Scientist: Which surface of the target does this binder cover?

Colleague: A patch of loops and neighbouring strands, mixing aromatic and acidic side chains, on a DUF3630 family protein from Gammaproteobacteria. All structures and binding effects here are computed, not measured, and could be mistaken.

Scientist: The target sequence is: MSWMPISKDALENEIASQCKDISDEELAYFNKIRVPLESVKIERWGNTESGFVVAKVGATIIFYEDIEEGFEITELNEQGAISDYGASQFTLQQVINQLRASTS

The starting nanobody, our first reference, is: QVQLQESGGGLEQAGDSLRLSCAASGLTLSNYHMGWFRQAPGKEREFVAYIFKRSGRTYYTNSVKGRFTISRDNAKNTVYLQMNSLKPEDTAVYYCARNTRFRSSNPVGTVDYWGQGTQVTVSS

Computed backbone of the complex, before any changes:
């Protein structure tokens, strides 16, 4: 039928499932940076939609892109919204490692 | 061997319609985000239209919204660009492109394979 936004519970289950597929070191890093799921505005092609922030490091966040179904990294704009989004369908492991590589 | 072959370009009058096709071989189109881009003489290649692989959602640059429609036919492994109400400013070489990755701030930079291009010329 028509697409619906992912629920908080469904996203929590997806995160738990994907945590089974990562190393202890990756999981430790994720647990250090993860946040309780937070609603966030997403500016997509002239529309304001919503999603969830999963993790934060400073201004950088991991969010779940629930239309193309994947984890993505971006920075929030001055209004606290996502305007430079990705739709690359990354796994949780992939975005964790991207963020680890970019932090010093 | 992957190939993206554009066709359907030509010389049109302002206000006319034209349909571009992009036939793919060596790949299954539904596994990729697909897009149309264009390059006018002396200008950089710019984003025109995009179709996301999973949702089929479409995105357009502002200058073509309401006039152009991207679509795909998975059975024919072909992407289309329906171009209505053509303007002289639409004159360009049009390229089909595929992506596995996407970032909204730089659609051109996420392209991982370009087609050969097809010329569209719109006279006033």
């Amino acid at each position: 039928m028509s697409w619906m936004p992912i629920s908080k519970d469904a996203l929590e289950n997806e995160i738990a499932s994907q945590c089974k597929d990562i190393s202890d070191e990756e999981l430790a890093y994720f647990n250090k940076i993860r946040v309780p799921l937070e609603s966030v505005k997403i500016e997509r092609w002239g529309n304001t939609e919503s999603g969830f922030v999963v993790a934060k490091v400073g201004a950088t966040i991991i969010f779940y892109e629930d239309i193309e179904e994947g984890f993505e990294i971006t920075e929030l704009n001055e209004q606290g919204a996502i305007s430079d989004y990705g739709a690359s369908q990354f796994t949780l492991q992939q975005v964790i490692n991207q963020l680890r590589a970019s932090t010093s | 061997q992957v190939q993206l072959q554009e066709s359907g370009g030509g010389l049109e009058q302002a206000g006319d319609s034209l349909r571009l096709s992009c036939a793919a071989s060596g790949l299954t189109l539904s596994n990729y985000h697909m897009g149309w881009f264009r390059q006018a003489p002396g200008k950089e290649r710019e984003f025109v239209a995009y179709i996301f692989k999973r949702s089929g959602r479409t995105y357009y640059t502002n200058s073509v919204k309401g006039r152009f429609t991207i679509s795909r036919d998975n059975a024919k492994n072909t992407v289309y660009l329906q171009m209505n109400s053509l303007k002289p400013e639409d004159t360009a070489v049009y390229y089909c492109a595929r992506n596995t990755r996407f970032r909204s701030s730089n659609p051109v930079g996420t392209v991982d394979y370009w087609g050969q291009g097809t010329q569209v010329t719109v006279s006033s």

Numbering is sequential along each chain, with no antibody scheme. Substituted residues are the binder's, and the partners they touch are the target's. In CDR2, Arg57 forms a salt bridge with Glu49 and rests on Ile67. Should Arg57Val go into affinity maturation?

Colleague: No; it is predicted to undermine binding. Valine keeps Ile67 but loses the salt bridge, which may matter in this starting pose.

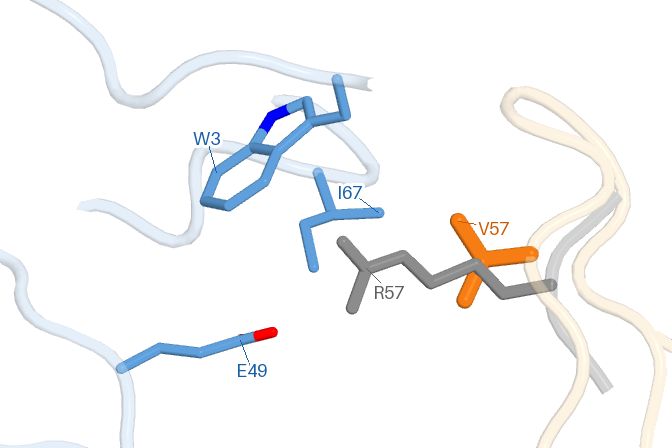
Arg57Val beside target Trp3, Glu49 and Ile67, with the old side chain gray, the new one orange and target residues blue. Each close-up shows one of several predicted models, with close polar atoms joined by dashes; some don't hold up in repeat predictions, and the text doesn't count them.

Scientist: Tyr50, also in CDR2, has no steady partner. Will Tyr50Val let the binder engage the target more strongly?

Colleague: No, about as strongly, by prediction. Valine finds no steady partner either, so the ring seems dispensable.

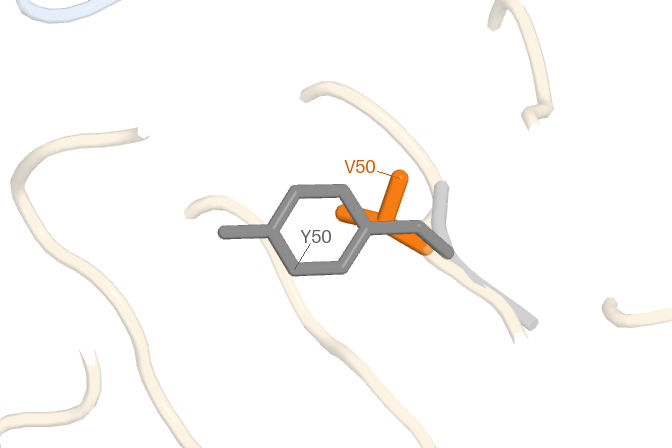
Tyr50Val, with no target residue near enough to draw.

Scientist: Gly56 grazes Glu68 and Tyr59 lies on Trp45. In CDR3, Phe102 touches Trp45, Tyr85 and Ala87, and Ser104 hydrogen-bonds to Ser83 and Tyr85. Does the Gly56Val, Tyr59Thr, Phe102Glu, Ser104Asn mutant hold on more tightly?

Colleague: Seemingly not; its modelled grip loosens greatly, with no reliable placement. Stripping aromatic cover from Trp45 may contribute, but no substitution is isolated.

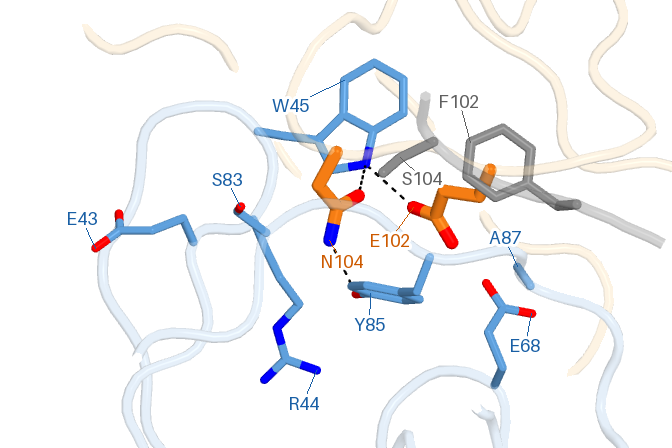
Phe102Glu and Ser104Asn near target Trp45, Ser83, Tyr85 and Ala87.

Scientist: Arg103 forms a salt bridge with Asp84. Should Arg103Ser go forward with Tyr50Val, Phe102Glu and Ser104Ala?

Colleague: Yes; the set is predicted to boost binding and becomes the reference. The pose shifts: Val50 reaches Trp45, Glu102 hydrogen-bonds to Trp45 and Tyr85, Ser103 bonds to Asp84, and Ala104 pairs backbones with Ser83. CDR3 may fit better this way, though the credit belongs to the set.

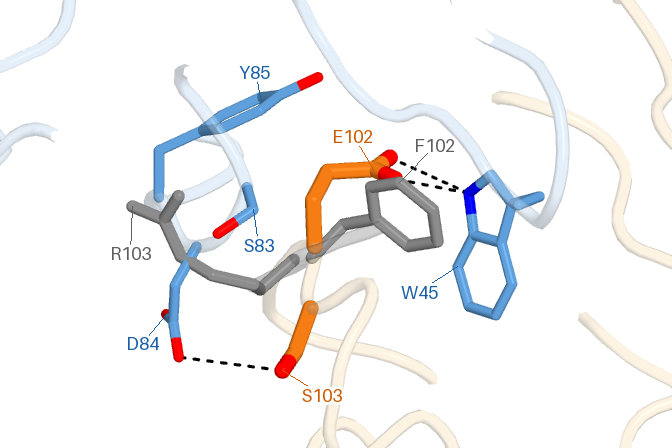
Phe102Glu and Arg103Ser by target Trp45, Ser83, Asp84 and Tyr85, with the old binder superimposed on the new pose.

Scientist: Now Ser55 hydrogen-bonds to Glu68, while Tyr59 lies against Arg44, Trp45, Asn47 and Ile67 and bonds to Glu49. Thr100 brushes Ala87, and Thr110 brushes Trp45. Will Ser55Asn, Tyr59Ile, Thr100Asp and Thr110Phe strengthen engagement?

Colleague: No, predicted engagement is far weaker, and the pose is uncertain. Isoleucine lacks tyrosine's broad ring and hydroxyl, one possible cause among several.

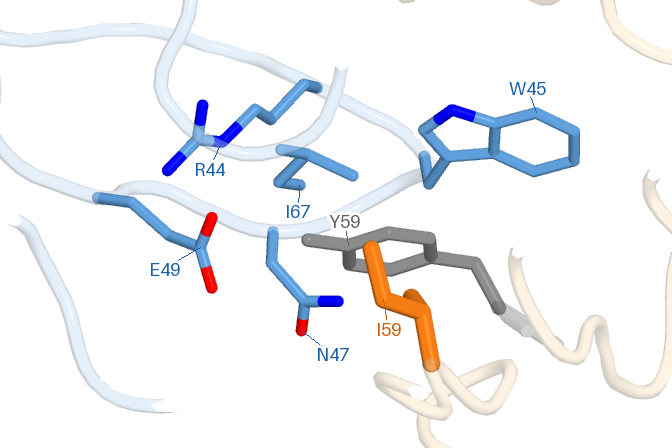
Tyr59Ile amid target Arg44, Trp45, Asn47, Glu49 and Ile67.

Scientist: Ala104 touches Glu43 and pairs backbones with Ser83. Does Ala104Glu hold on more tightly?

Colleague: Seemingly not; its computed grip stays similar. Glutamate keeps those contacts and bonds to the backbone of Trp45 and Gly46. Perhaps the cost of shedding water cancels that gain.

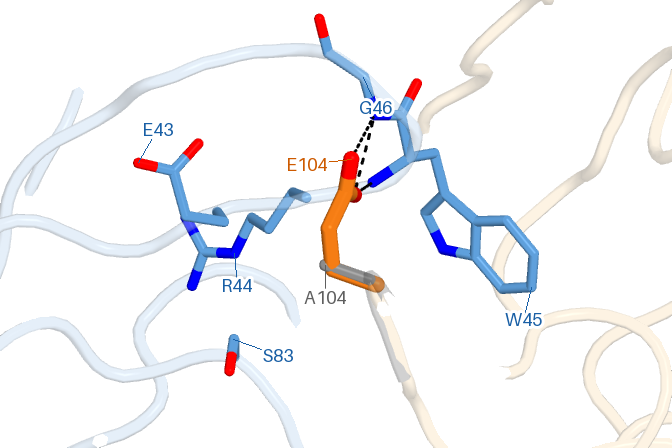
Ala104Glu near target Glu43, Trp45, Gly46 and Ser83.

Scientist: Phe52 nestles against Trp45, Ile67 and Glu68, and Glu102 against Trp45 and Tyr85. Should Phe52Leu and Glu102Trp advance with Tyr59Asp and Ala104Ser?

Colleague: No; they are predicted to undermine binding badly, leaving no dependable pose. Aspartate near Glu49 could be repelled and tryptophan could crowd the loop, but these effects cannot be separated.

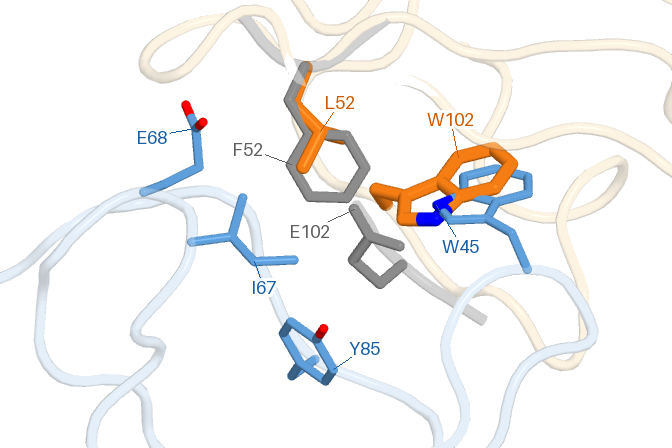
Glu102Trp and Phe52Leu by target Trp45, Ile67, Glu68 and Tyr85, with the mutant superimposed on the reference pose.

Scientist: Arg57 now touches Trp3 as well as Ile67, and still pairs with Glu49. Will Arg57Glu engage more strongly?

Colleague: No, about as strongly in the model. Glutamate loses the salt bridge but keeps both nonpolar contacts and bonds to the Trp3 backbone. Positive charge seems unnecessary in this pose.

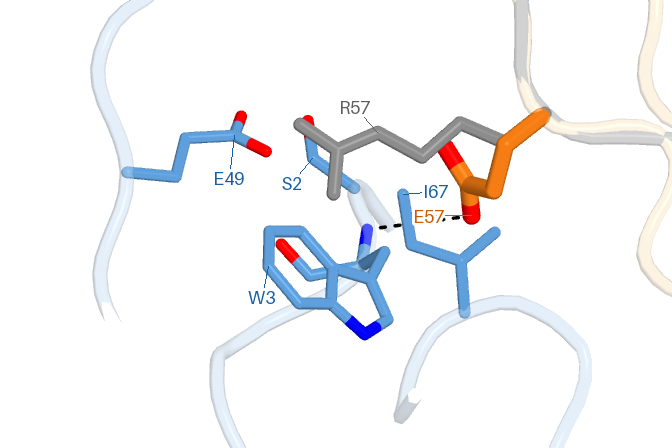
Arg57Glu near target Trp3, Glu49 and Ile67.

Scientist: Pro107 in CDR3 rests on Trp45. Does Pro107Ala with Arg57Ser hold on more tightly?

Colleague: Seemingly not; the predicted grip is far looser, with no trustworthy pose. Serine offers little surface to Trp3 and Ile67, and losing proline may slacken CDR3. Either could be responsible.

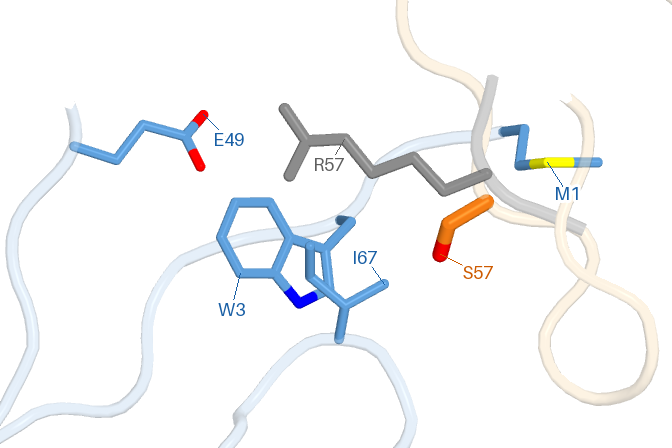
Arg57Ser near target Trp3, Glu49 and Ile67.

Scientist: Ser55 sits by Ile67 and Glu68, and Tyr59 spans the patch around Trp45. Should Ser55Thr with Tyr59Asn go forward?

Colleague: No; predicted binding falls sharply. Thr55 still bonds to Glu68. Asn59 bonds to Asn47 and the Arg44 backbone but gives up the ring's packing, and binder Phe52 loses Trp45. Polar bonds probably cannot replace that packing, though threonine may share the blame.

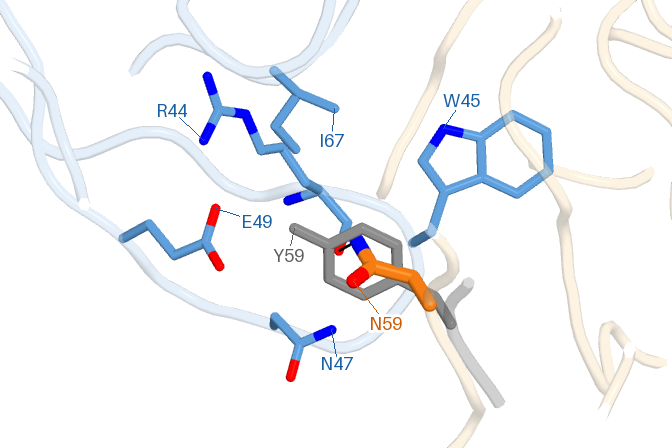
Tyr59Asn amid target Arg44, Trp45, Asn47, Glu49 and Ile67.

Scientist: Val50 touches Trp45, Arg101 forms a salt bridge with Asp84, and Ser103 hydrogen-bonds to that aspartate. Will Val50Glu, Arg101His and Ser103Gln, plus Arg57Ser beside Trp3, strengthen engagement?

Colleague: No, modelled engagement is much weaker, and no convincing complex emerges. Burying an acid against Trp45 or losing the Asp84 salt bridge could each be costly.

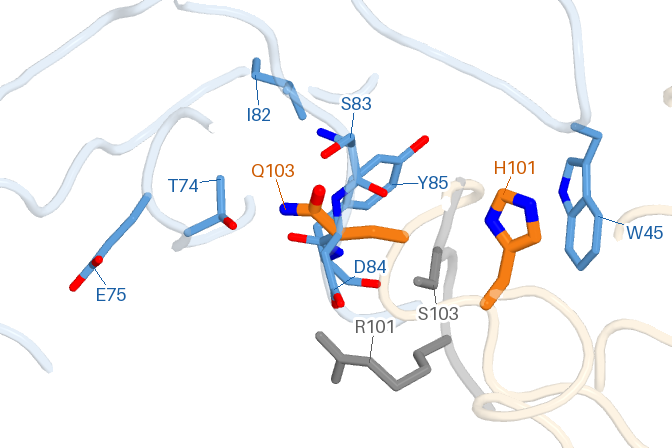
Arg101His and Ser103Gln near target Ser83, Asp84 and Tyr85, with the mutant superimposed on the reference pose.

Scientist: Arg54 bonds to Glu68 and forms a salt bridge with Glu69. Does Arg54Asn, with Tyr59Leu on the Trp45 patch, hold on more tightly?

Colleague: Seemingly not; its predicted grip loosens. Asn54 keeps Glu68 but loses Glu69. Leu59 touches Arg44 and Trp45 but drops tyrosine's contacts with Asn47, Glu49 and Ile67. Either loss could explain it.

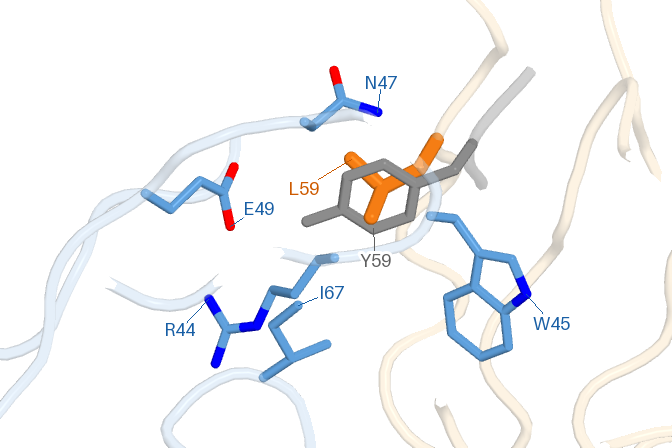
Tyr59Leu amid target Arg44, Trp45, Asn47, Glu49 and Ile67.

Scientist: Should Phe52Thr, replacing the ring against Trp45, Ile67 and Glu68, go into affinity maturation?

Colleague: No; it is expected to undermine binding. Threonine keeps Ile67 and hydrogen-bonds to Glu68 but no longer reaches Trp45. As a lone substitution, it suggests that the ring's packing is worth more than the new bond.

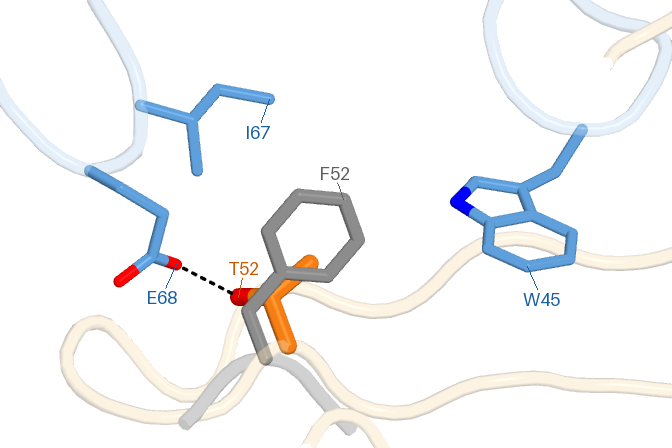
Phe52Thr beside target Trp45, Ile67 and Glu68.

Scientist: Arg57 still contacts Trp3, Ile67 and Glu49, and Ser103 bonds to Asp84. Will Arg57Val with Ser103Ala engage more strongly?

Colleague: Yes, more strongly by prediction, and this becomes the reference. Val57 keeps Trp3 and Ile67, while Ala103 leaves Asp84 to lie against Tyr85 and pair with its backbone. Binder Glu102 ends up near target Glu65. Arg57Val alone was unfavorable in the starting design, so either the shifted pose suits it or Ala103 outweighs its cost.

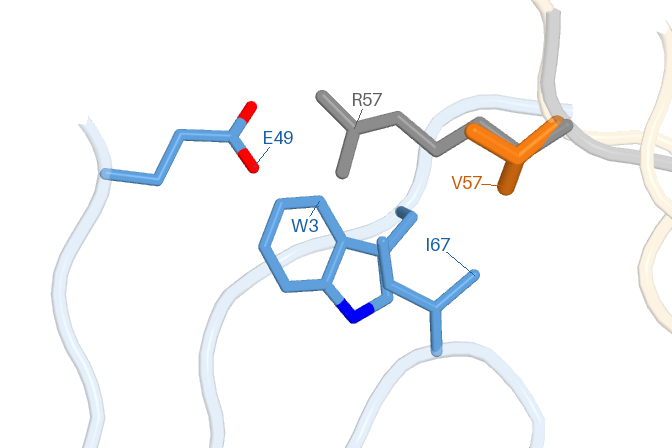
Arg57Val near target Trp3, Glu49 and Ile67.

Scientist: In CDR3, Asn99 skims Trp45, and Arg101 pairs with Asp84 while touching Tyr85 and Gly86. Does Asn99Pro with Arg101Ile hold on more tightly?

Colleague: Seemingly not; its computed grip loosens greatly. Pro99 meets Trp45, but Ile101 keeps only Gly86. Binder Thr110 loses Trp45, and binder Glu102 approaches the like-charged target Glu68. The missing salt bridge and a proline-distorted loop are both plausible causes.

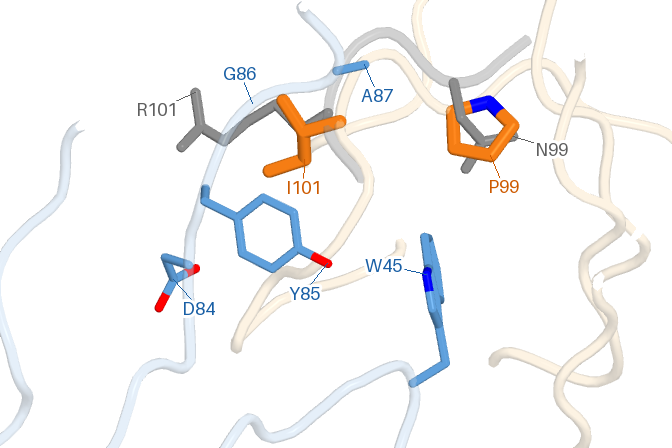
Arg101Ile and Asn99Pro near target Trp45, Asp84, Tyr85 and Gly86.

Scientist: Arg54 and Ser55 hold Glu68, Val57 touches Trp3 and Ile67, and Thr110 touches Trp45. Should Arg54Gly, Ser55Leu, Val57Asp and Thr110His advance?

Colleague: No; predicted binding suffers severely, and the binder has no credible placement. Losing the serine hydroxyl and making CDR2 more negative probably suit this acidic loop poorly, though no single cause is established.

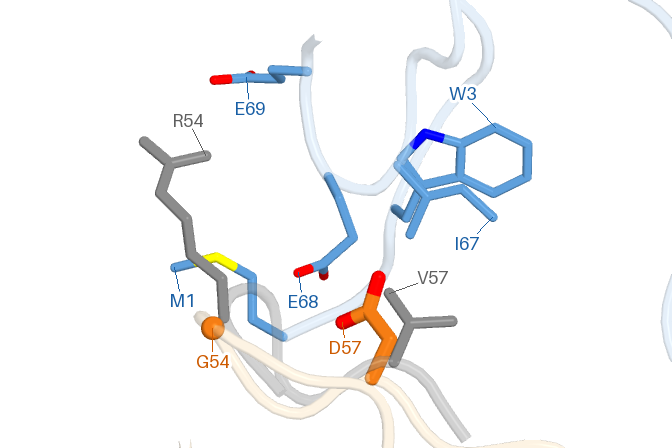
Val57Asp and Arg54Gly near target Trp3, Ile67, Glu68 and Glu69, with the mutant superimposed on the reference pose.

Scientist: Glu102 makes backbone hydrogen bonds with Trp45, Tyr85 and Gly86, and its side chain lies by Tyr85, Ala87 and Glu65. Will Glu102Ser engage more strongly?

Colleague: Yes, more strongly in the model, so it becomes the reference. Serine keeps those backbone bonds and adds its own bond to the Gly86 backbone. Removing the negative charge beside Glu65 likely helps. Binder Arg54 meanwhile trades its Glu69 salt bridge for contact with Gln89.

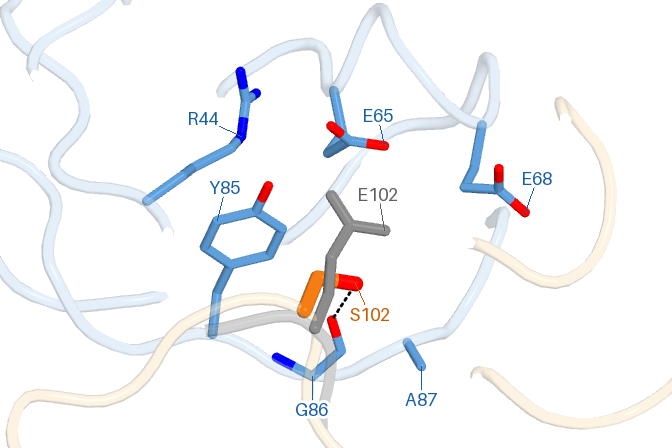
Glu102Ser near target Glu65, Tyr85, Gly86 and Ala87.

Scientist: Which design comes out best overall?

Colleague: That last mutant, with a confidently modelled interface and predicted binding far better than the start's. It carries Tyr50Val, Arg57Val, Phe102Ser, Arg103Ala and Ser104Ala.

Its sequence is: QVQLQESGGGLEQAGDSLRLSCAASGLTLSNYHMGWFRQAPGKEREFVAVIFKRSGVTYYTNSVKGRFTISRDNAKNTVYLQMNSLKPEDTAVYYCARNTRSAASNPVGTVDYWGQGTQVTVSS

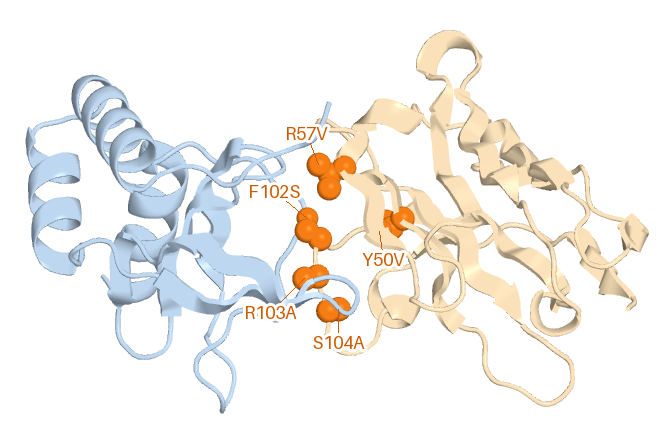
The final complex, target pale blue and binder pale orange, with side chains that differ from the start as orange spheres.

Scientist: What does this target want from a binder?

Colleague: The predictions favor nonpolar cover for target Trp45, supplied by binder Phe47, Val50, Phe52, Tyr59, Pro107 and Thr110. They favor aromatic rings at binder positions 52 and 59, though Tyr59 is only ever replaced alongside other substitutions.

In CDR2, Arg54 and Ser55 hydrogen-bond to target Glu68, and position 57 seems to need enough side chain to meet target Trp3 and Ile67, without requiring a charge in the final pose. In CDR3, the predictions favor Arg101 facing target Asp84, followed by small, uncharged residues at 102 to 104 whose backbone pairs with target Ser83, Tyr85 and Gly86.

They argue against leaving an acid at binder position 102 beside target Glu65, and against trading the CDR2 rings for small polar side chains, even when those bring new hydrogen bonds.